Binder design against ICEBs1 excisionase

Target, ICEBs1 excisionase from Eubacteriales: MDDKVSVKTKEDYPIILTPSHVAEIMGCCSTSATKYINEANLELKRRGLLVNIIKNARIPRDRFFEIYGI

Starting minibinder: SRRARLIAKLRKVRKSLPKDLQKDVDATIQIVEQLEEEDPEAQRIMREFEALVRKIEAGELSDKEIERRLGILYARAFDTAIEAGERRLAAMMQ

The two are predicted to dock like this:
Amino acid sequence: MDDKVSVKTKEDYPIILTPSHVAEIMGCCSTSATKYINEANLELKRRGLLVNIIKNARIPRDRFFEIYGI
Amino acid sequence: SRRARLIAKLRKVRKSLPKDLQKDVDATIQIVEQLEEEDPEAQRIMREFEALVRKIEAGELSDKEIERRLGILYARAFDTAIEAGERRLAAMMQ
């Protein structure tokens, strides 16, 4: 009925994203959502921006959207 | 060191939290480990984490408020670690 009520924007998500949030954002299962988060954090480590891998599938919301160009 | 003391405090308070918040604290420990002790912004962030831990230990915050405050500080710490990484990369290109 009202499209504005059902539409989520970036700001509707918490500052830290979990696999549940990413599953909704990307339209995927929880396993794929965990992979998206872990791959983003691994890429930051590969670029030398992080010293170590973040193992607990958690990433700042704004960083996630930036990395995936959403 | 402040970093080592904060990590110890985070590990202790972790045990009193629900499992989803425990995962948030574990991620926090991992990013705090990547902060540079000499960085003034890292020192401010660690002081704010210590204040948050004290409020959690005192029972002053709901689980939702803990999640919110951890998220804000986590994002600041993450950005600070990234900025330090950018400085390291710039120095390597000298």

All structures and binding outcomes here are computer predictions, not measurements.

Step 1. The starting design is the first baseline. Binder Lys23, in helix 2, only grazes target Asn56 and Arg58. What does p.Lys23Asp do?

Result: Predicted binding is about the same, and the baseline stays. Asp23 is just as peripheral, probably too distant for the charge reversal to matter.

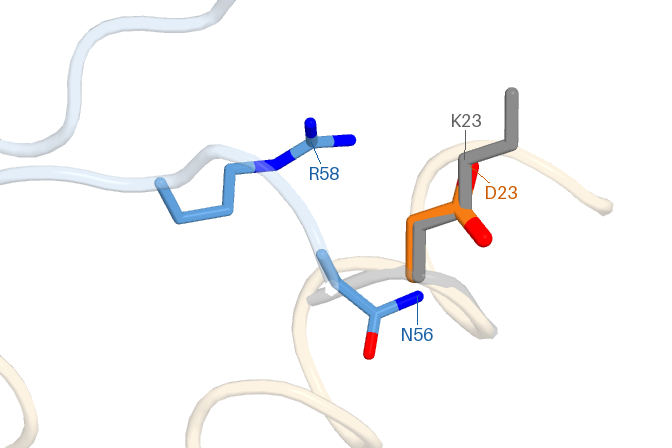
p.Lys23Asp near target Asn56 and Arg58, with the old side chain gray, the new one orange and target residues blue. Here and below, any dashes link polar atoms that lie close in one sampled model; the description keeps to bonds found in a majority of the models.

Step 2. In helix 4, binder Tyr74 rests against target Ile16 and Pro60 and hydrogen-bonds to the Arg58 backbone. How does p.Tyr74Glu fare?

Result: It is a poorer predicted binder and is dropped. No reliable bound structure emerges. Glutamate likely cannot replace the ring on this nonpolar surface.

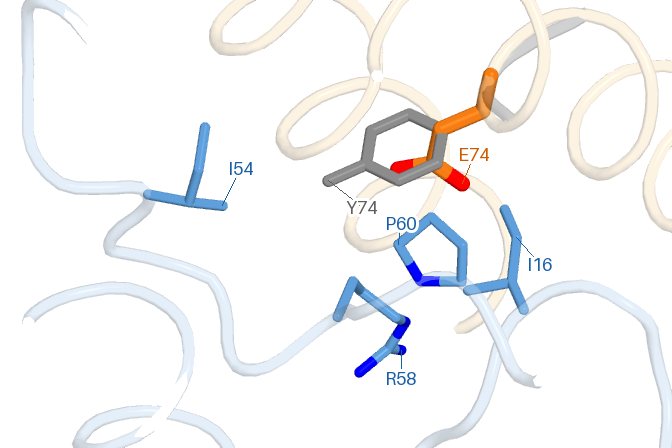
p.Tyr74Glu laid onto the earlier design's pose, with target Ile16, Ile54, Arg58 and Pro60.

Step 3. Binder Ile82, in helix 4, nestles among target Leu44, Leu49, Leu50 and Arg63. What follows from p.Ile82Asp?

Result: A much poorer predicted binder, also discarded. Its placement is uncertain, but burying a charge among leucines would be costly, even near an arginine.

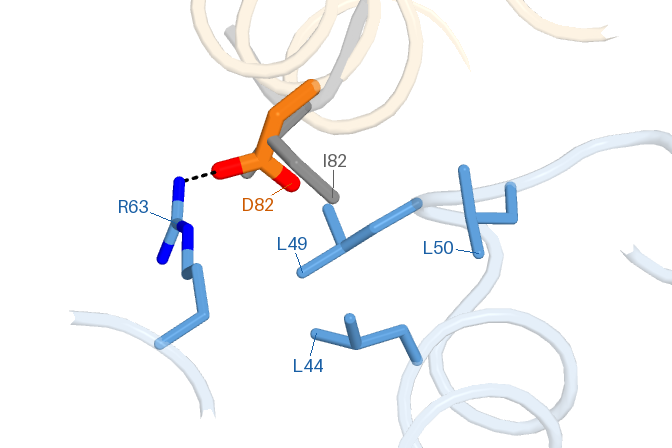
p.Ile82Asp with target Leu44, Leu49, Leu50 and Arg63.

Step 4. Further along helix 4, binder Leu89 brushes target Arg47 and Leu49. What is the effect of p.Leu89Asp?

Result: The variant is a much poorer predicted binder, so leucine stays. No dependable pose is found, and the faint original contacts do not explain so large a loss.

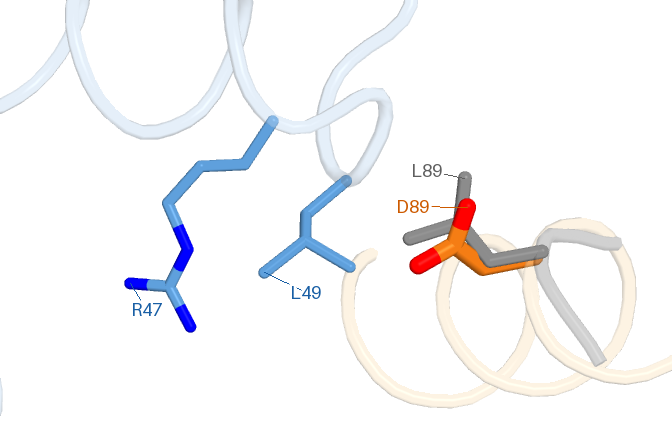
p.Leu89Asp with target Arg47 and Leu49.

Step 5. In helix 2, binder Gln30 lies against target Lys55 and hydrogen-bonds to its backbone and to Asn56. Binder Gln34 touches target Leu50 and Asn52 and bonds to the Val51 and Asn52 backbone. How does p.Gln30Asn + p.Gln34Asn compare?

Result: This better predicted binder becomes the baseline. Both asparagines keep the hydrogen bonds, though Asn30 gives up the packing on Lys55, and binder Glu33 gains a backbone hydrogen bond with target Asn52. Shorter amides may let the helix sit closer to the loop, but neither mutation can be credited alone.

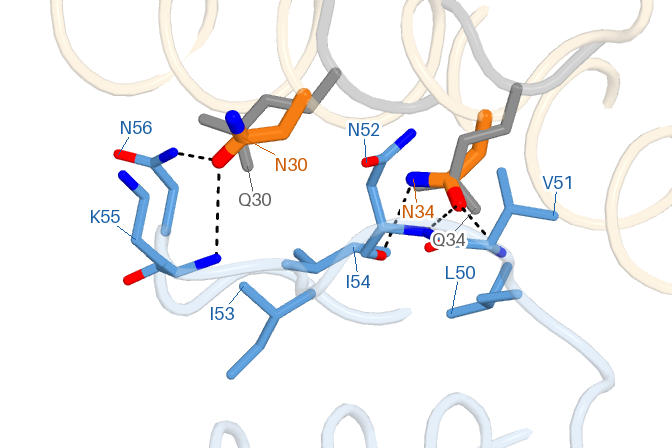
p.Gln30Asn + p.Gln34Asn beside the target stretch from Leu50 to Asn56.

Step 6. In this baseline, binder Leu89 sits against target Leu49. What happens with p.Leu89Phe?

Result: It is set aside as a poorer predicted binder. Phe89 makes no lasting target contact, suggesting that a rigid ring fits less well than leucine.

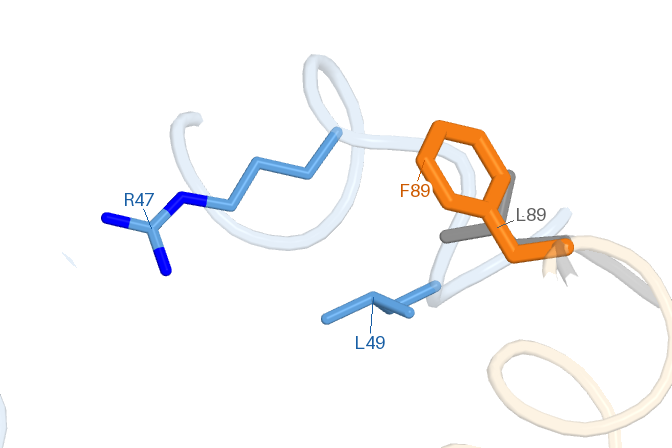
p.Leu89Phe with target Arg47 and Leu49.

Step 7. Binder Glu33, in helix 2, shares a backbone hydrogen bond with target Asn52. What does p.Glu33Tyr bring?

Result: A poorer predicted binder, which is not kept. That bond survives and binder Glu86 now touches target Leu49, but binder Asn30 loses its bond to the target's Lys55 backbone. The ring may nudge the helix out of line.

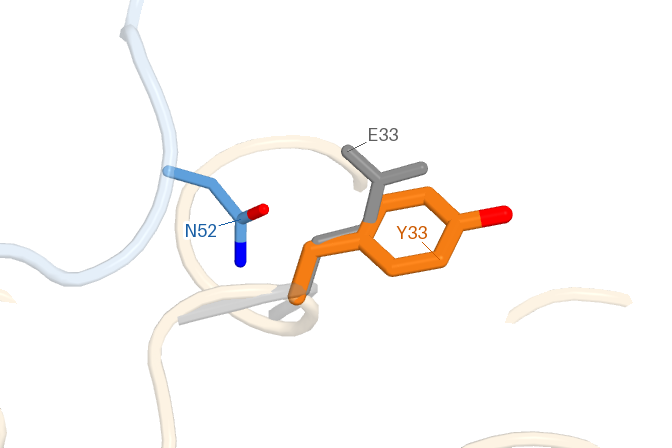
p.Glu33Tyr with target Asn52.

Step 8. Binder Phe78, in helix 4, presses on target Leu44, Pro60 and Arg63. How does p.Phe78Ile turn out?

Result: Phenylalanine stays, as the variant is a much poorer predicted binder. Ile78 touches target Ile54 and Pro60, while binder Ile82 loses target Leu50 and binder Leu89 loses target Leu49. The smaller, branched side chain apparently cannot span the patch.

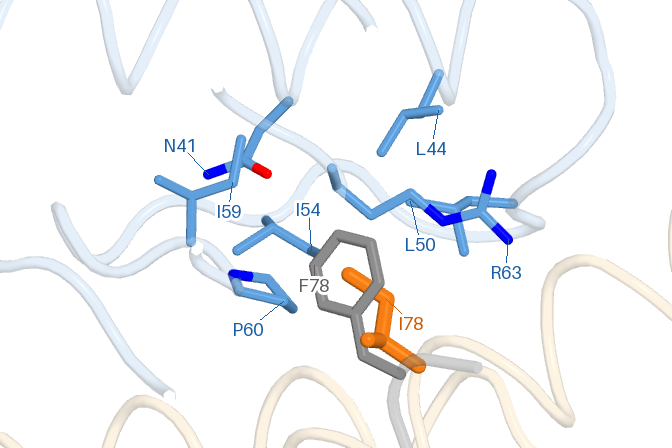
p.Phe78Ile with target Leu44, Ile54, Pro60, Arg63 and neighboring residues.

Step 9. Binder Arg88, in helix 4, hydrogen-bonds to the backbone of target Gly48. What comes of p.Arg88Pro?

Result: This much poorer predicted binder is dropped. Its bound arrangement is uncertain. Proline cannot donate that bond and probably distorts the helix too.

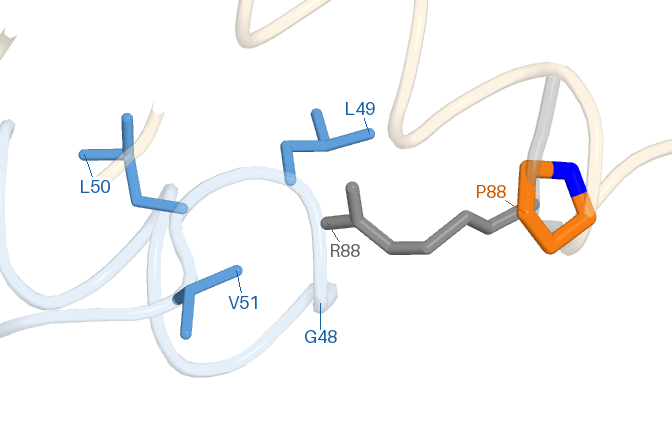
p.Arg88Pro with target Gly48, Leu49, Leu50 and Val51.

Step 10. Binder Glu86, also in helix 4, skims target Leu49, while binder Arg88 bonds to target Gly48. What does p.Glu86Leu + p.Arg88Lys do?

Result: The pair gives a much poorer predicted binder and is discarded. Leu86 settles against target Leu49, but binder Leu89 loses that contact, and Lys88 holds no consistent partner. Losing the Gly48 bond plausibly contributes, though the two effects cannot be separated.

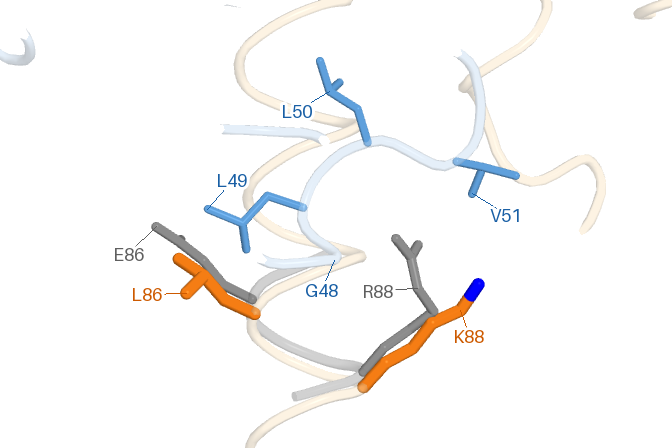
p.Glu86Leu + p.Arg88Lys with target Gly48, Leu49, Leu50 and Val51.

Step 11. Binder Ile82 still meets target Leu44, Leu49, Leu50 and Arg63. How does p.Ile82Ser fare?

Result: It is a much poorer predicted binder, and isoleucine remains. No trustworthy pose is obtained. Since neutral serine suffers as aspartate does, the site seems to need nonpolar bulk.

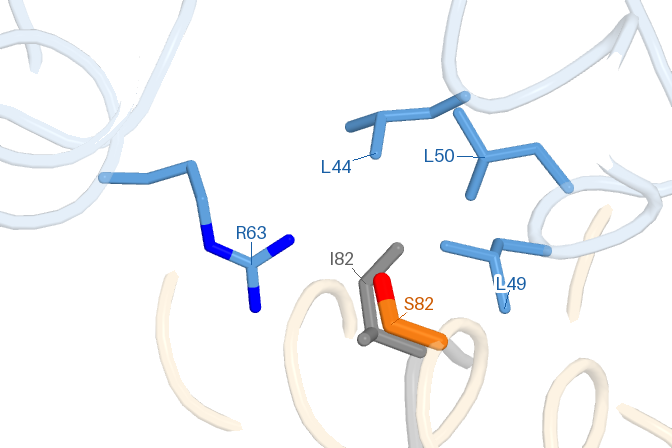
p.Ile82Ser with target Leu44, Leu49, Leu50 and Arg63.

Step 12. With binder Leu89 against target Leu49, what is the effect of p.Leu89Lys?

Result: A poorer predicted binder, leaving the baseline unchanged. Lys89 lies along target Arg47 and Gly48 and hydrogen-bonds to the Arg47 backbone, while binder Glu86 touches target Leu49. These contacts apparently do not make up for the lost leucine pairing.

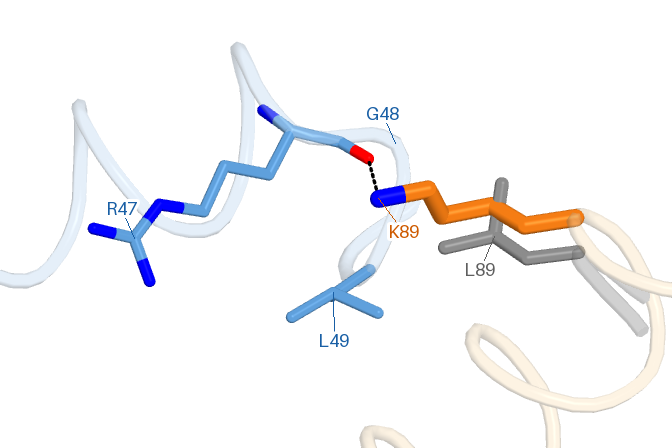
p.Leu89Lys with target Arg47, Gly48 and Leu49.

Step 13. Binder Gly71, in helix 4, makes only glancing contact with target Ile15 and Ile16. What follows from p.Gly71His?

Result: The variant is a much better predicted binder and becomes the baseline. His71 packs against both isoleucines, likely filling space that glycine leaves empty. Replacing glycine may also steady the helix.

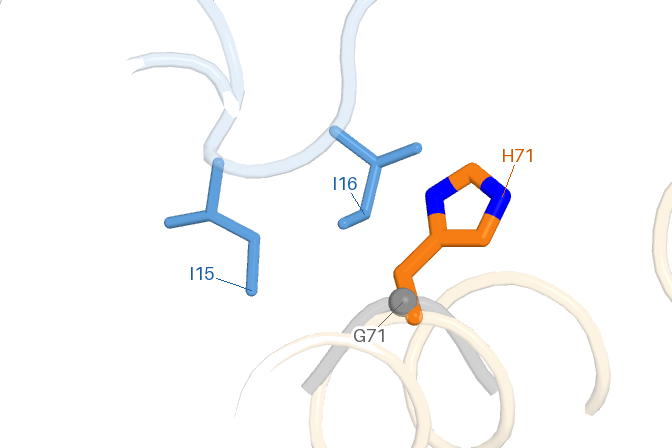
p.Gly71His with target Ile15 and Ile16.

Step 14. Binder Arg88 retains its bond to the target's Gly48 backbone. How does p.Arg88Asn compare?

Result: It is a poorer predicted binder, so arginine stays. Asn88 finds no stable contact, and binder Tyr74 slips off target Pro60. Like the lysine result, this suggests the bond depends on arginine's reach and broad hydrogen-bonding tip.

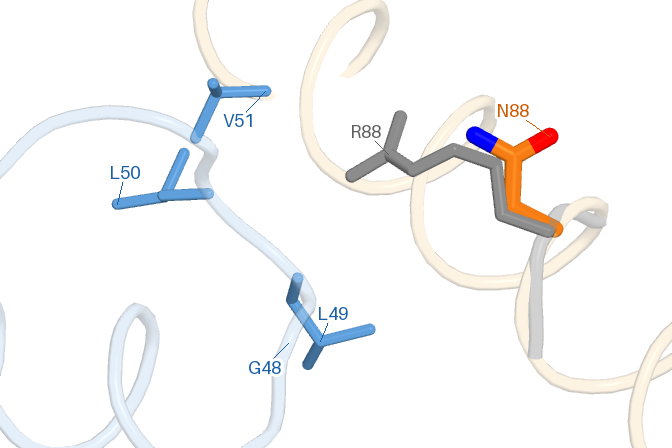
p.Arg88Asn with target Gly48, Leu49, Leu50 and Val51.

Step 15. Binder Leu89 still leans on target Leu49. What does p.Leu89Phe do now that His71 is present?

Result: Here it gives a much poorer predicted binder and is dropped. Phe89 again fails to engage the target, pointing to a shape mismatch, though the contacts do not explain the larger penalty.

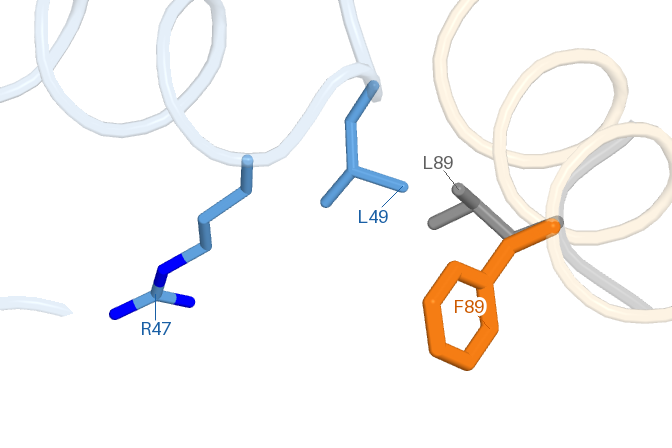
p.Leu89Phe with target Arg47 and Leu49.

Step 16. In helix 2, binder Asp26 shares a backbone hydrogen bond with target Asn56. Binder Asn34 touches target Leu50 and Asn52 and bonds to the Val51 and Asn52 backbone. What happens with p.Asp26Phe + p.Asn34Val?

Result: A much poorer predicted binder, not carried forward. Phe26 rests on target Asn56 and Val34 on Val51 and Asn52, without the hydrogen bonds. Binder Asp20 gains a backbone bond with target Arg58, but the binder-to-target contacts of Glu33 with Asn52, Tyr74 with the Arg58 backbone and Leu89 with Leu49 disappear. The loop probably prefers polar partners, although neither mutation is tested alone.

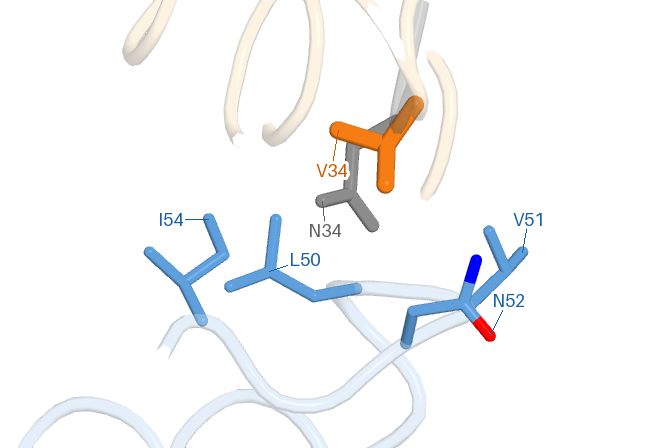
p.Asn34Val with target Leu50, Val51, Asn52 and Ile54.

Step 17. Binder Asp24, in helix 2, forms a salt bridge with target Arg58. How does p.Asp24Gln turn out?

Result: It is a better predicted binder and becomes the baseline. Gln24 hydrogen-bonds to Arg58 and lies against it, while binder Asp20 takes over the salt bridge. The longer side chain seems to add packing without sacrificing the charge pairing.

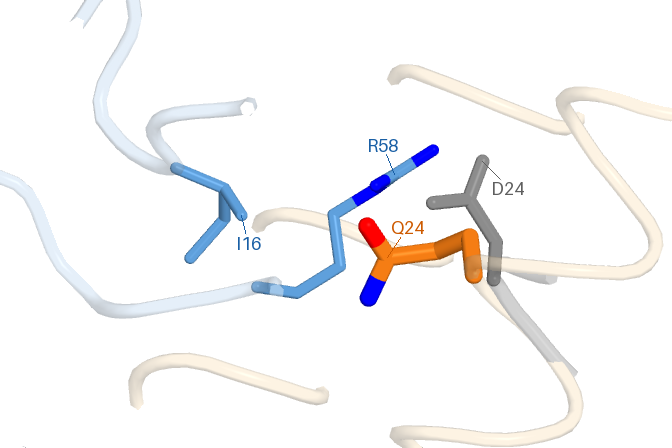
p.Asp24Gln with target Ile16 and Arg58.

The best design carries p.Asp24Gln + p.Gln30Asn + p.Gln34Asn + p.Gly71His. It is a much better predicted binder than the start, with a confidently modelled interface.

Final sequence: SRRARLIAKLRKVRKSLPKDLQKQVDATINIVENLEEEDPEAQRIMREFEALVRKIEAGELSDKEIERRLHILYARAFDTAIEAGERRLAAMMQ

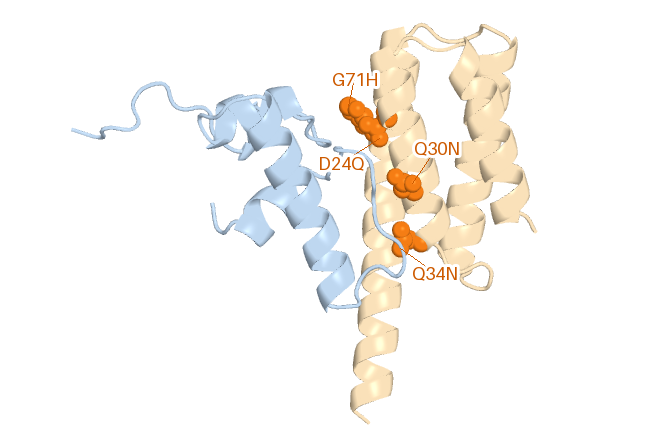
The final complex, with the target pale blue, the binder pale orange and side chains that differ from the start as orange spheres.

On binder helix 4, the predictions favor well-fitted packing: His71 on target Ile15 and Ile16, aromatic Tyr74 and Phe78 around target Pro60, Ile82 among the target's leucines, and Leu89 on target Leu49. Binder Arg88 reaches the target's Gly48 backbone, and binder Asp79, never varied, pairs with target Arg63.

On helix 2, they favor polar partners: short amides together at 30 and 34 along the target loop from Leu50 to Asn56, and Gln24 with Asp20 at target Arg58. They disfavor glutamate at 74, isoleucine at 78, small polar residues at 82, replacing Arg88, charges or phenylalanine at 89, tyrosine at 33, and nonpolar residues introduced together at 26 and 34.